Interviewer: The target is a lysozyme inhibitor LprI N-terminal domain-containing protein from Marinobacterium: MTVRQGSAAACLMFSLTLAGCQTLSLPFGDSAPKAEPEVAVSAAPESRPQARLTKATLPASADLNWEPKLDQPIAQLEAQMALEETQKAKNHTLSSIAYLWDTQLYLLFKDTLDYLPEAAQRREVEKQNLWLDQRAEAMTRAFLNDKDGEVARFAAGQAFIDETRKRIEELEKLRELVVIQ

The starting nanobody, numbered sequentially, is: QVQLVESGGGVVQPGRSLRLSCAASGSISSFTVMGWYRQAPGKQRELVASITVRSGSTNYADSVKGRFTISRDNSKNTMYLQMNSLKPEDTAVYYCYAVYFDGGRVDFGLIEVYWGQGTQVTVSS

Backbone model:
Amino acid sequence: MTVRQGSAAACLMFSLTLAGCQTLSLPFGDSAPKAEPEVAVSAAPESRPQARLTKATLPASADLNWEPKLDQPIAQLEAQMALEETQKAKNHTLSSIAYLWDTQLYLLFKDTLDYLPEAAQRREVEKQNLWLDQRAEAMTRAFLNDKDGEVARFAAGQAFIDETRKRIEELEKLRELVVIQ
Amino acid sequence: QVQLVESGGGVVQPGRSLRLSCAASGSISSFTVMGWYRQAPGKQRELVASITVRSGSTNYADSVKGRFTISRDNSKNTMYLQMNSLKPEDTAVYYCYAVYFDGGRVDFGLIEVYWGQGTQVTVSS
């Protein structure tokens, strides 16, 4: 089974956005694309001219006012799992929780790439692929720590979630560095 | 079904080396993770070393770091454990293992594990 493709529309709170003397005696940062300017130049344009030319450096997704969150569905599944009385039922619910965490990681990773130059994107993709193997190894250790069975499957699923959450935290730190404006 | 066969165990003096081999009856490139566990008398089995098949990333127990090296040769369908500077506490039965699961899949019922029969390593004077 493959991870389901979320759309770029699930970007983070986006967060997000570039001239002559008109643009500029004060400055800013330039992390994501906020933007899309408007008229060729302009008149009463905004007062932060020079820094804002950098609105054009932010990806367009930084302006998206829409970001669904998965924390509520995850909490609902966790509450459901707490009431389940068999390990098999808990394992099924844990798999759904794992899907939602994996989806959050995927969306965060894809959004973060949009803020990076192409060479850095390639490096982050290589790191992420190596990390996927590290997650697989952690699941294997958890599975093999117990005898085969439903308890071992639960332990593997928990390791999947634990590693995924750690990676989300790492990427959130990276994203703070690349989105600072 | 893939069978795993260990070889290379034996009795050696402290400070010496051994190299274990784990030959697979089929392609090892289809597995996700391979590695070695060991179990000493009266103790729980413990991970010694693992290697991810796709990337070759390795992990070692702290007690063997710097002394043991895991590697593989895909063309011979064989995994190796080079054990240097052996100590009496390394005495155990060593088992190779291989695990398959779809790494993008979160259905944990699809994990398949294969074990070898084990090879004895005894380190004593």

Where do they meet?

Designer: On the target's helices. The binder's CDR2 faces acidic Asp133 and Glu137, CDR3 covers a largely nonpolar patch around Ala98, Met139, Phe143 and Phe160, and framework residues touch Leu144. Every structure and change in binding here is a prediction, not a measurement.

Interviewer: The starting design is our first reference. What about S55H?

Designer: The binder's Ser55, in CDR2, hydrogen-bonds to the target's Asp133. Predicted affinity is about unchanged, so the reference stays. Histidine also bonds to Asp133 and reaches Asn129, apparently an even trade.

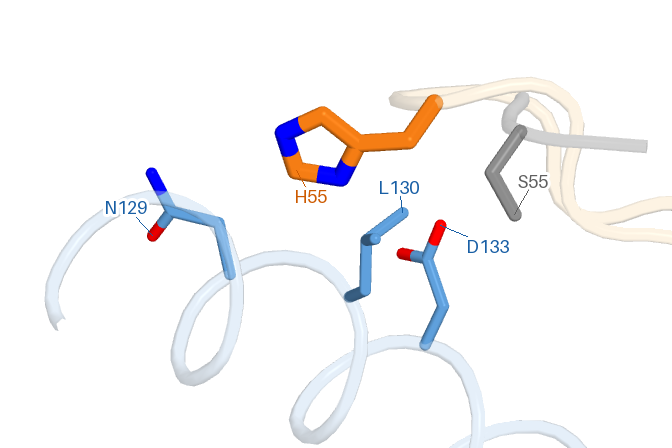
S55H beside Asn129, Leu130 and Asp133, with the old side chain gray, the new one orange and target residues blue. The close-ups each come from a single predicted structure, whose polar contacts are dashed; some don't hold up in repeat predictions, and the text doesn't count them.

Interviewer: Next, R105I?

Designer: Arg105, in CDR3, has no lasting target contact. The edit is expected to help and enters the reference. Isoleucine meets the target's Tyr99, and the binder's Asp107 gains bonds to His92, though its Val106 loses contacts. A nonpolar side chain may suit this aromatic neighbourhood, or the repositioned loop may matter more.

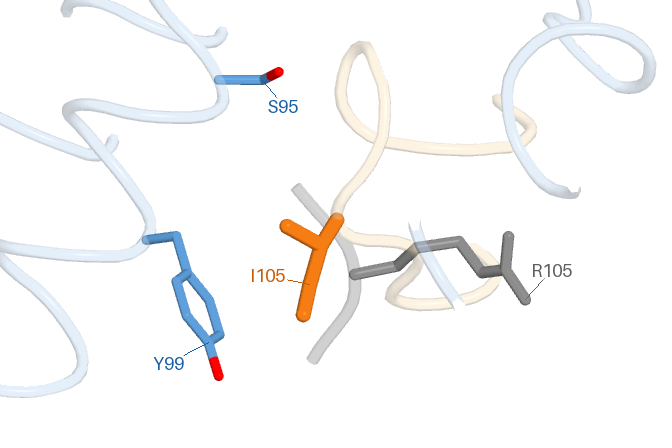
R105I near the target's Ser95 and Tyr99.

Interviewer: And T52V, G109N and V113G together?

Designer: Thr52 touches the target's Asp133 and Glu137, Gly109's backbone bonds to Arg153, and Val113 rests against Phe143 and Leu144. This design comes out ahead in the prediction and becomes the reference. Val52 keeps threonine's partners, and Gly113 only grazes Phe143. Asn109 adds hydrogen bonds to the target's Asn91 and the Lys88 backbone, a plausible gain, though no edit is isolated.

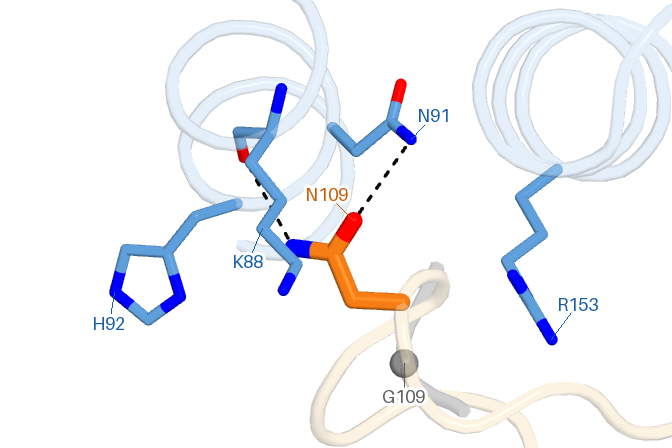
G109N with the target's Lys88, Asn91, His92 and Arg153.

Interviewer: What happens with S55T, S57A, V106A and G113D?

Designer: Ser55 and Ser57 bond to the target's Asp133, while Val106 brushes Ser95 and Gly113 brushes Phe143. Predicted affinity is far lower, and the edits are dropped. Ala57 cannot keep serine's bond. Asp113 forms a salt bridge with Arg153, but the binder's Val99 loses Thr140 and Leu144. A charge beside Phe143 may disturb that nonpolar contact.

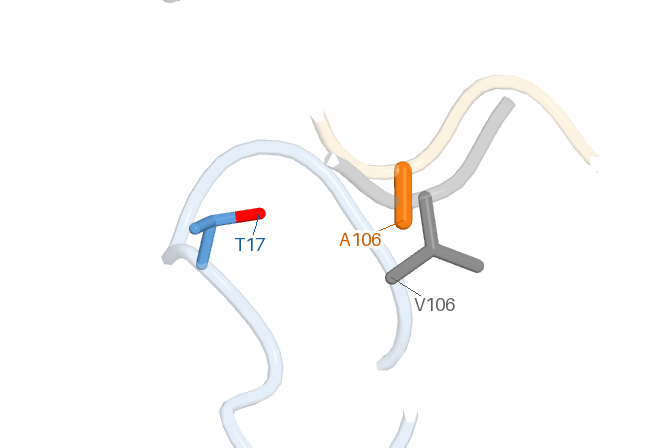
V106A, with the target's Thr17 drawn.

Interviewer: How about G103E, G104E, V106P and D107N, all in CDR3?

Designer: Neither glycine holds a steady contact, Val106 grazes the target's Ser95, and Asp107 bonds to His92. The result is expected to be a stronger binder and is our new reference. Pro106 nestles against Ser95, Ala98, Tyr99 and Phe160. The glutamates and Asn107 make only glancing contact. Proline may both fill the patch and stiffen the loop, but the four edits share the credit.

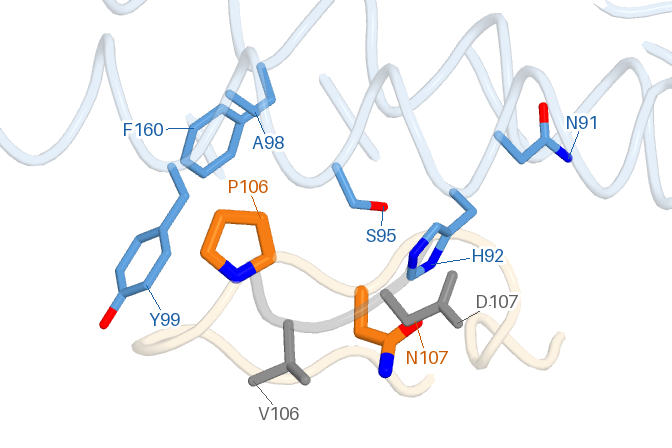
V106P and D107N near the target's His92, Ser95, Ala98, Tyr99 and Phe160.

Interviewer: Then V33L, N107G and G113D?

Designer: Val33, in CDR1, sits against the target's Ala136 and Thr140; Asn107 skims Ser95, and Gly113 skims Phe143. By the model, this is much less likely to bind, so we keep the reference. Leu33 trades Ala136 for Leu144, and CDR2 loses contacts with Glu137. Asp113 again pairs with Arg153, and its presence in both large setbacks makes it suspect.

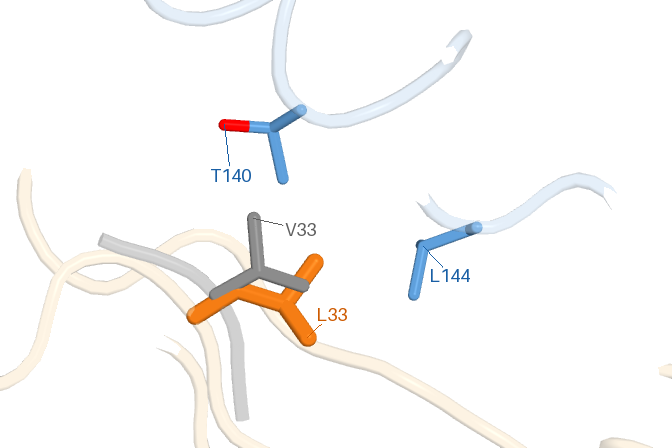
V33L beside the target's Thr140 and Leu144.

Interviewer: What do V33G, S50N, F108H and G113S do?

Designer: Val33 and Gly113 sit as before, and Ser50 bonds to the target's Glu137. Phe108 lies among Leu94, Ser95, Ala98, Met139, Gly157 and Phe160. The set is expected to hurt greatly and is discarded. The binder docks differently: Asn50 bonds to Arg141 and Asn145, Gly33 hardly makes contact, and His108 lacks Met139 and Phe160. Lost nonpolar contact may explain the move.

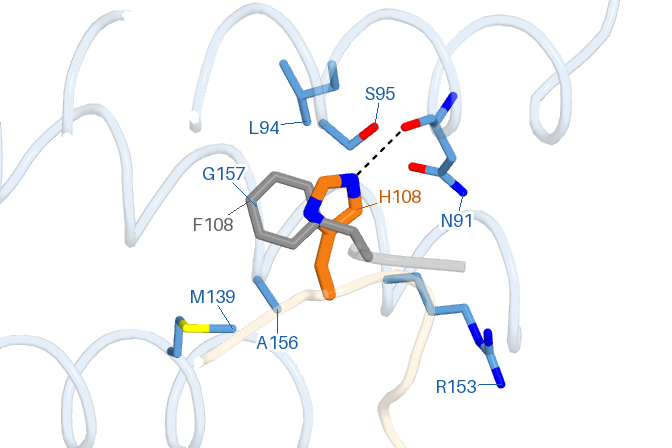
F108H among the target's Asn91, Leu94, Ser95, Met139 and Arg153.

Interviewer: And V52Y alone?

Designer: Val52 lies against the target's Asp133 and Glu137. Tyrosine comes out behind in the prediction and is not kept. It adds contact with Ala136 and a bond to Glu137, so the contacts don't explain the loss. The ring may be too bulky here.

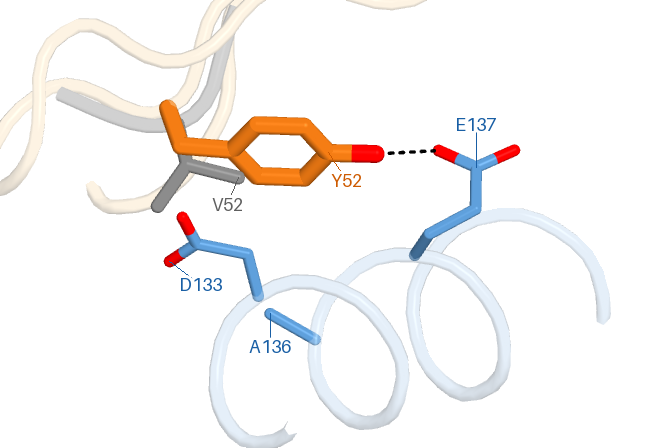
V52Y with the target's Asp133, Ala136 and Glu137.

Interviewer: Next are V33I, S50I, V52S and R54E.

Designer: Val33 touches the target's Ala136 and Thr140, Ser50 and Val52 meet Glu137, and Arg54 has no steady partner. Predicted affinity is lower, so the reference holds. Ile33 keeps valine's contacts, but Ile50 cannot bond to Glu137, Ser52 only grazes Asp133, and Glu54 finds no partner. CDR2 probably fits the acidic helix less well.

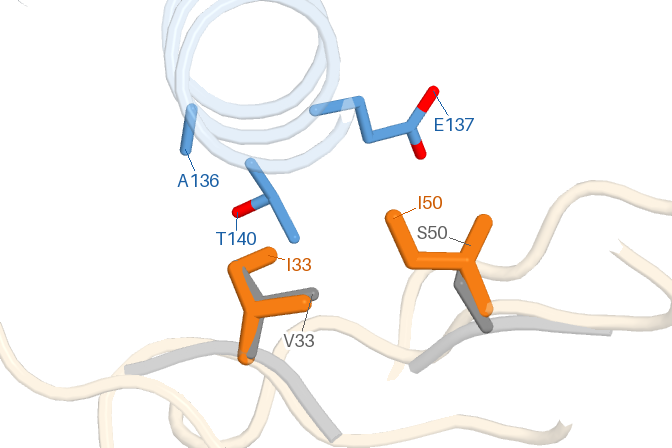
V33I and S50I near the target's Ala136, Glu137 and Thr140.

Interviewer: What of I105M, F108L and G113W?

Designer: Ile105 by now has no lasting contact, Phe108 fills its nonpolar patch, and Gly113 skims the target's Phe143. This is expected to be a weaker binder and is set aside. Met105 reaches Tyr99 and Trp113 meets Phe143, but Leu108 misses Ala98, Met139 and Phe160. Leucine may not cover the patch as the ring does.

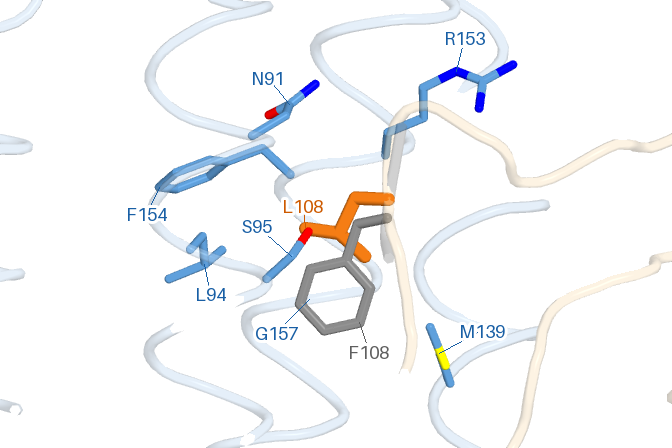
F108L among the target's Asn91, Leu94, Ser95, Met139 and Arg153.

Interviewer: And F108R by itself?

Designer: It replaces that same ring between the target's Leu94, Met139 and Phe160. The edit is expected to hurt, and phenylalanine stays. Arginine merely brushes Ser95, and the binder's Asn109 loses Lys88 and Asn91. The ring seems to anchor this stretch of loop in a way a charged chain cannot.

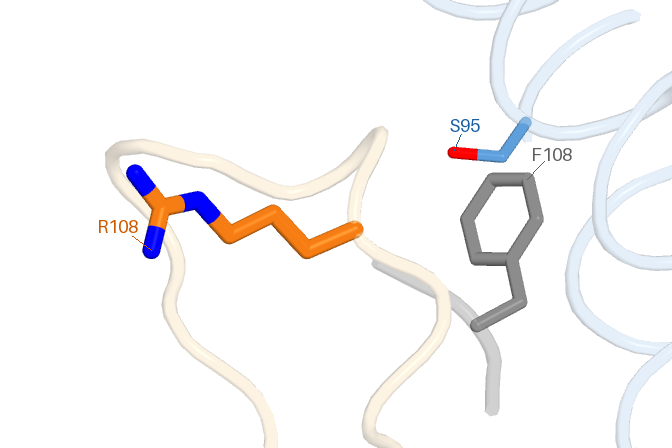
F108R near the target's Ser95.

Interviewer: How do S57N, E103P and I111N fare?

Designer: Ser57 touches the target's Asp133, Glu103 skims Arg135 and Ala136, and Ile111 leans on Phe143 and Arg153. They come out behind in the prediction, leaving the reference unchanged. Asn57 bonds to Asp133, and Pro103 has no steady contact. Asn111 keeps Phe143 and a backbone bond to Arg153 but no longer leans on that arginine, perhaps because it offers less nonpolar surface.

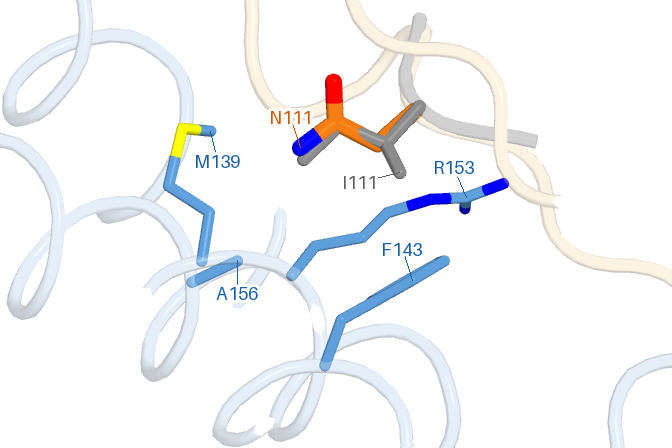
I111N with the target's Met139, Phe143, Arg153 and Ala156.

Interviewer: What about R54N, F101V, P106S and I111S?

Designer: Arg54 has no steady partner, Phe101 covers the target's Ala136 and Met139, Pro106 adjoins Tyr99 and Phe160, and Ile111 meets Phe143 and Arg153. Predicted affinity is far lower, and none is kept. Val101 retains both partners, but Ser106 loses its contacts, Ser111 touches less, and Asn109 lets go of Lys88. Stripping several nonpolar side chains probably loosens CDR3.

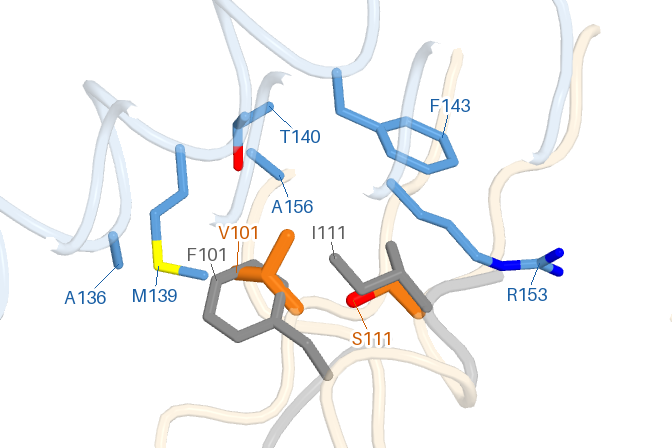
I111S and F101V near the target's Ala136, Met139, Phe143 and Arg153.

Interviewer: And E112D?

Designer: Glu112 forms a salt bridge with the target's Arg153. The prediction comes out about level, so the reference stands. Aspartate keeps the bridge, suggesting that either length will do.

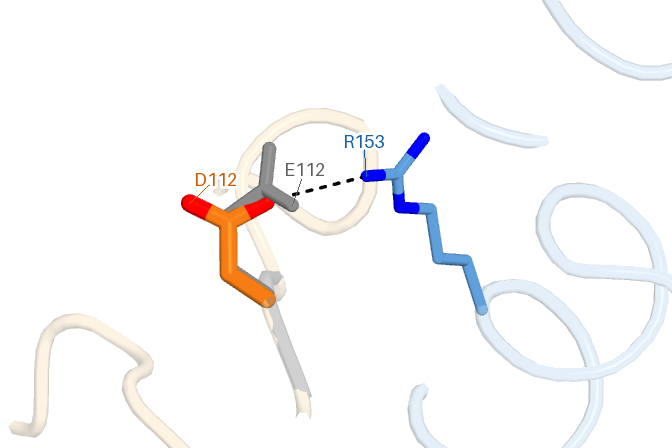
E112D beside the target's Arg153.

Interviewer: What if E112D joins S50H, S55E and F101L?

Designer: Glu112 pairs with the target's Arg153, Ser50 bonds to Glu137, Ser55 bonds to Asp133, and Phe101 covers Ala136 and Met139. By the model, this design is less likely to bind, and it is dropped. Asp112 and Leu101 keep their partners. His50 loses the Glu137 bond, and Glu55 puts a negative charge beside Asp133, so the CDR2 edits are plausible causes.

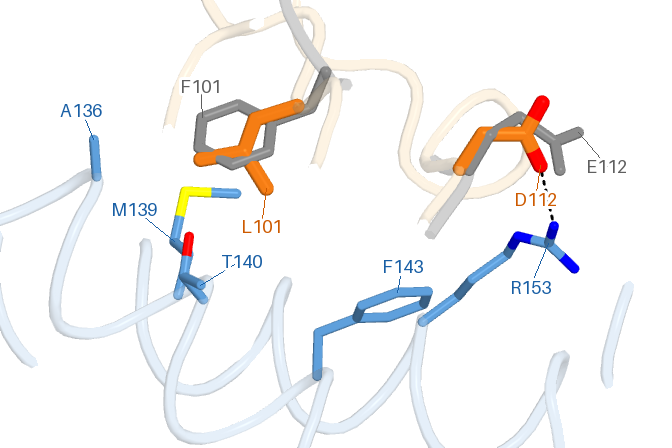
F101L and E112D with the target's Ala136, Met139, Phe143 and Arg153.

Interviewer: Which design is best overall?

Designer: The reference from round five, carrying T52V, G103E, G104E, R105I, V106P, D107N, G109N and V113G. Its predicted affinity is far higher than the start's, and its modelled interface is confident: QVQLVESGGGVVQPGRSLRLSCAASGSISSFTVMGWYRQAPGKQRELVASIVVRSGSTNYADSVKGRFTISRDNSKNTMYLQMNSLKPEDTAVYYCYAVYFDEEIPNFNLIEGYWGQGTQVTVSS

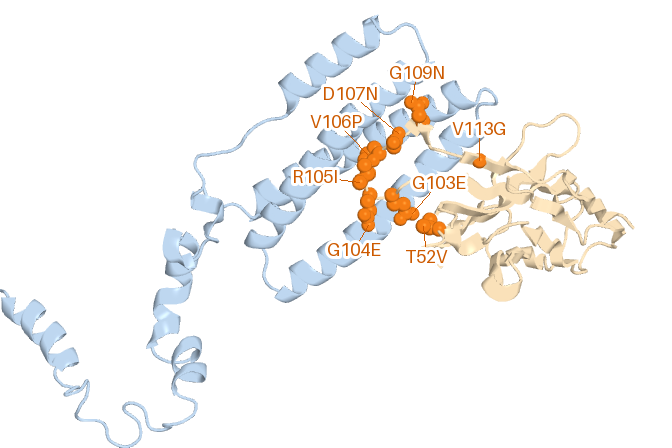
The final complex, target pale blue and binder pale orange, with side chains that differ from the start as orange spheres.

Interviewer: So what does this target want?

Designer: The predictions favor a nonpolar CDR3 face: Phe108 and Pro106 around the target's Ala98 and Phe160, Phe101 on Met139, and Val99 and Ile111 on Phe143. At its edge, they favor Asn109 bonding to Lys88 and Asn91, and an acid at binder position 112 for Arg153. Elsewhere they favor compact valines at binder positions 33 and 52, hydrogen-bond donors at 50, 55 and 59 facing Asp133 and Glu137, and aromatic residues around Leu144.

They disfavor arginine at 108 and tyrosine at 52. Less certainly, since those edits come in groups, they disfavor other replacements for Phe108, aspartate at 113, polar residues at 106 and 111, and losing Ser50's hydrogen bond.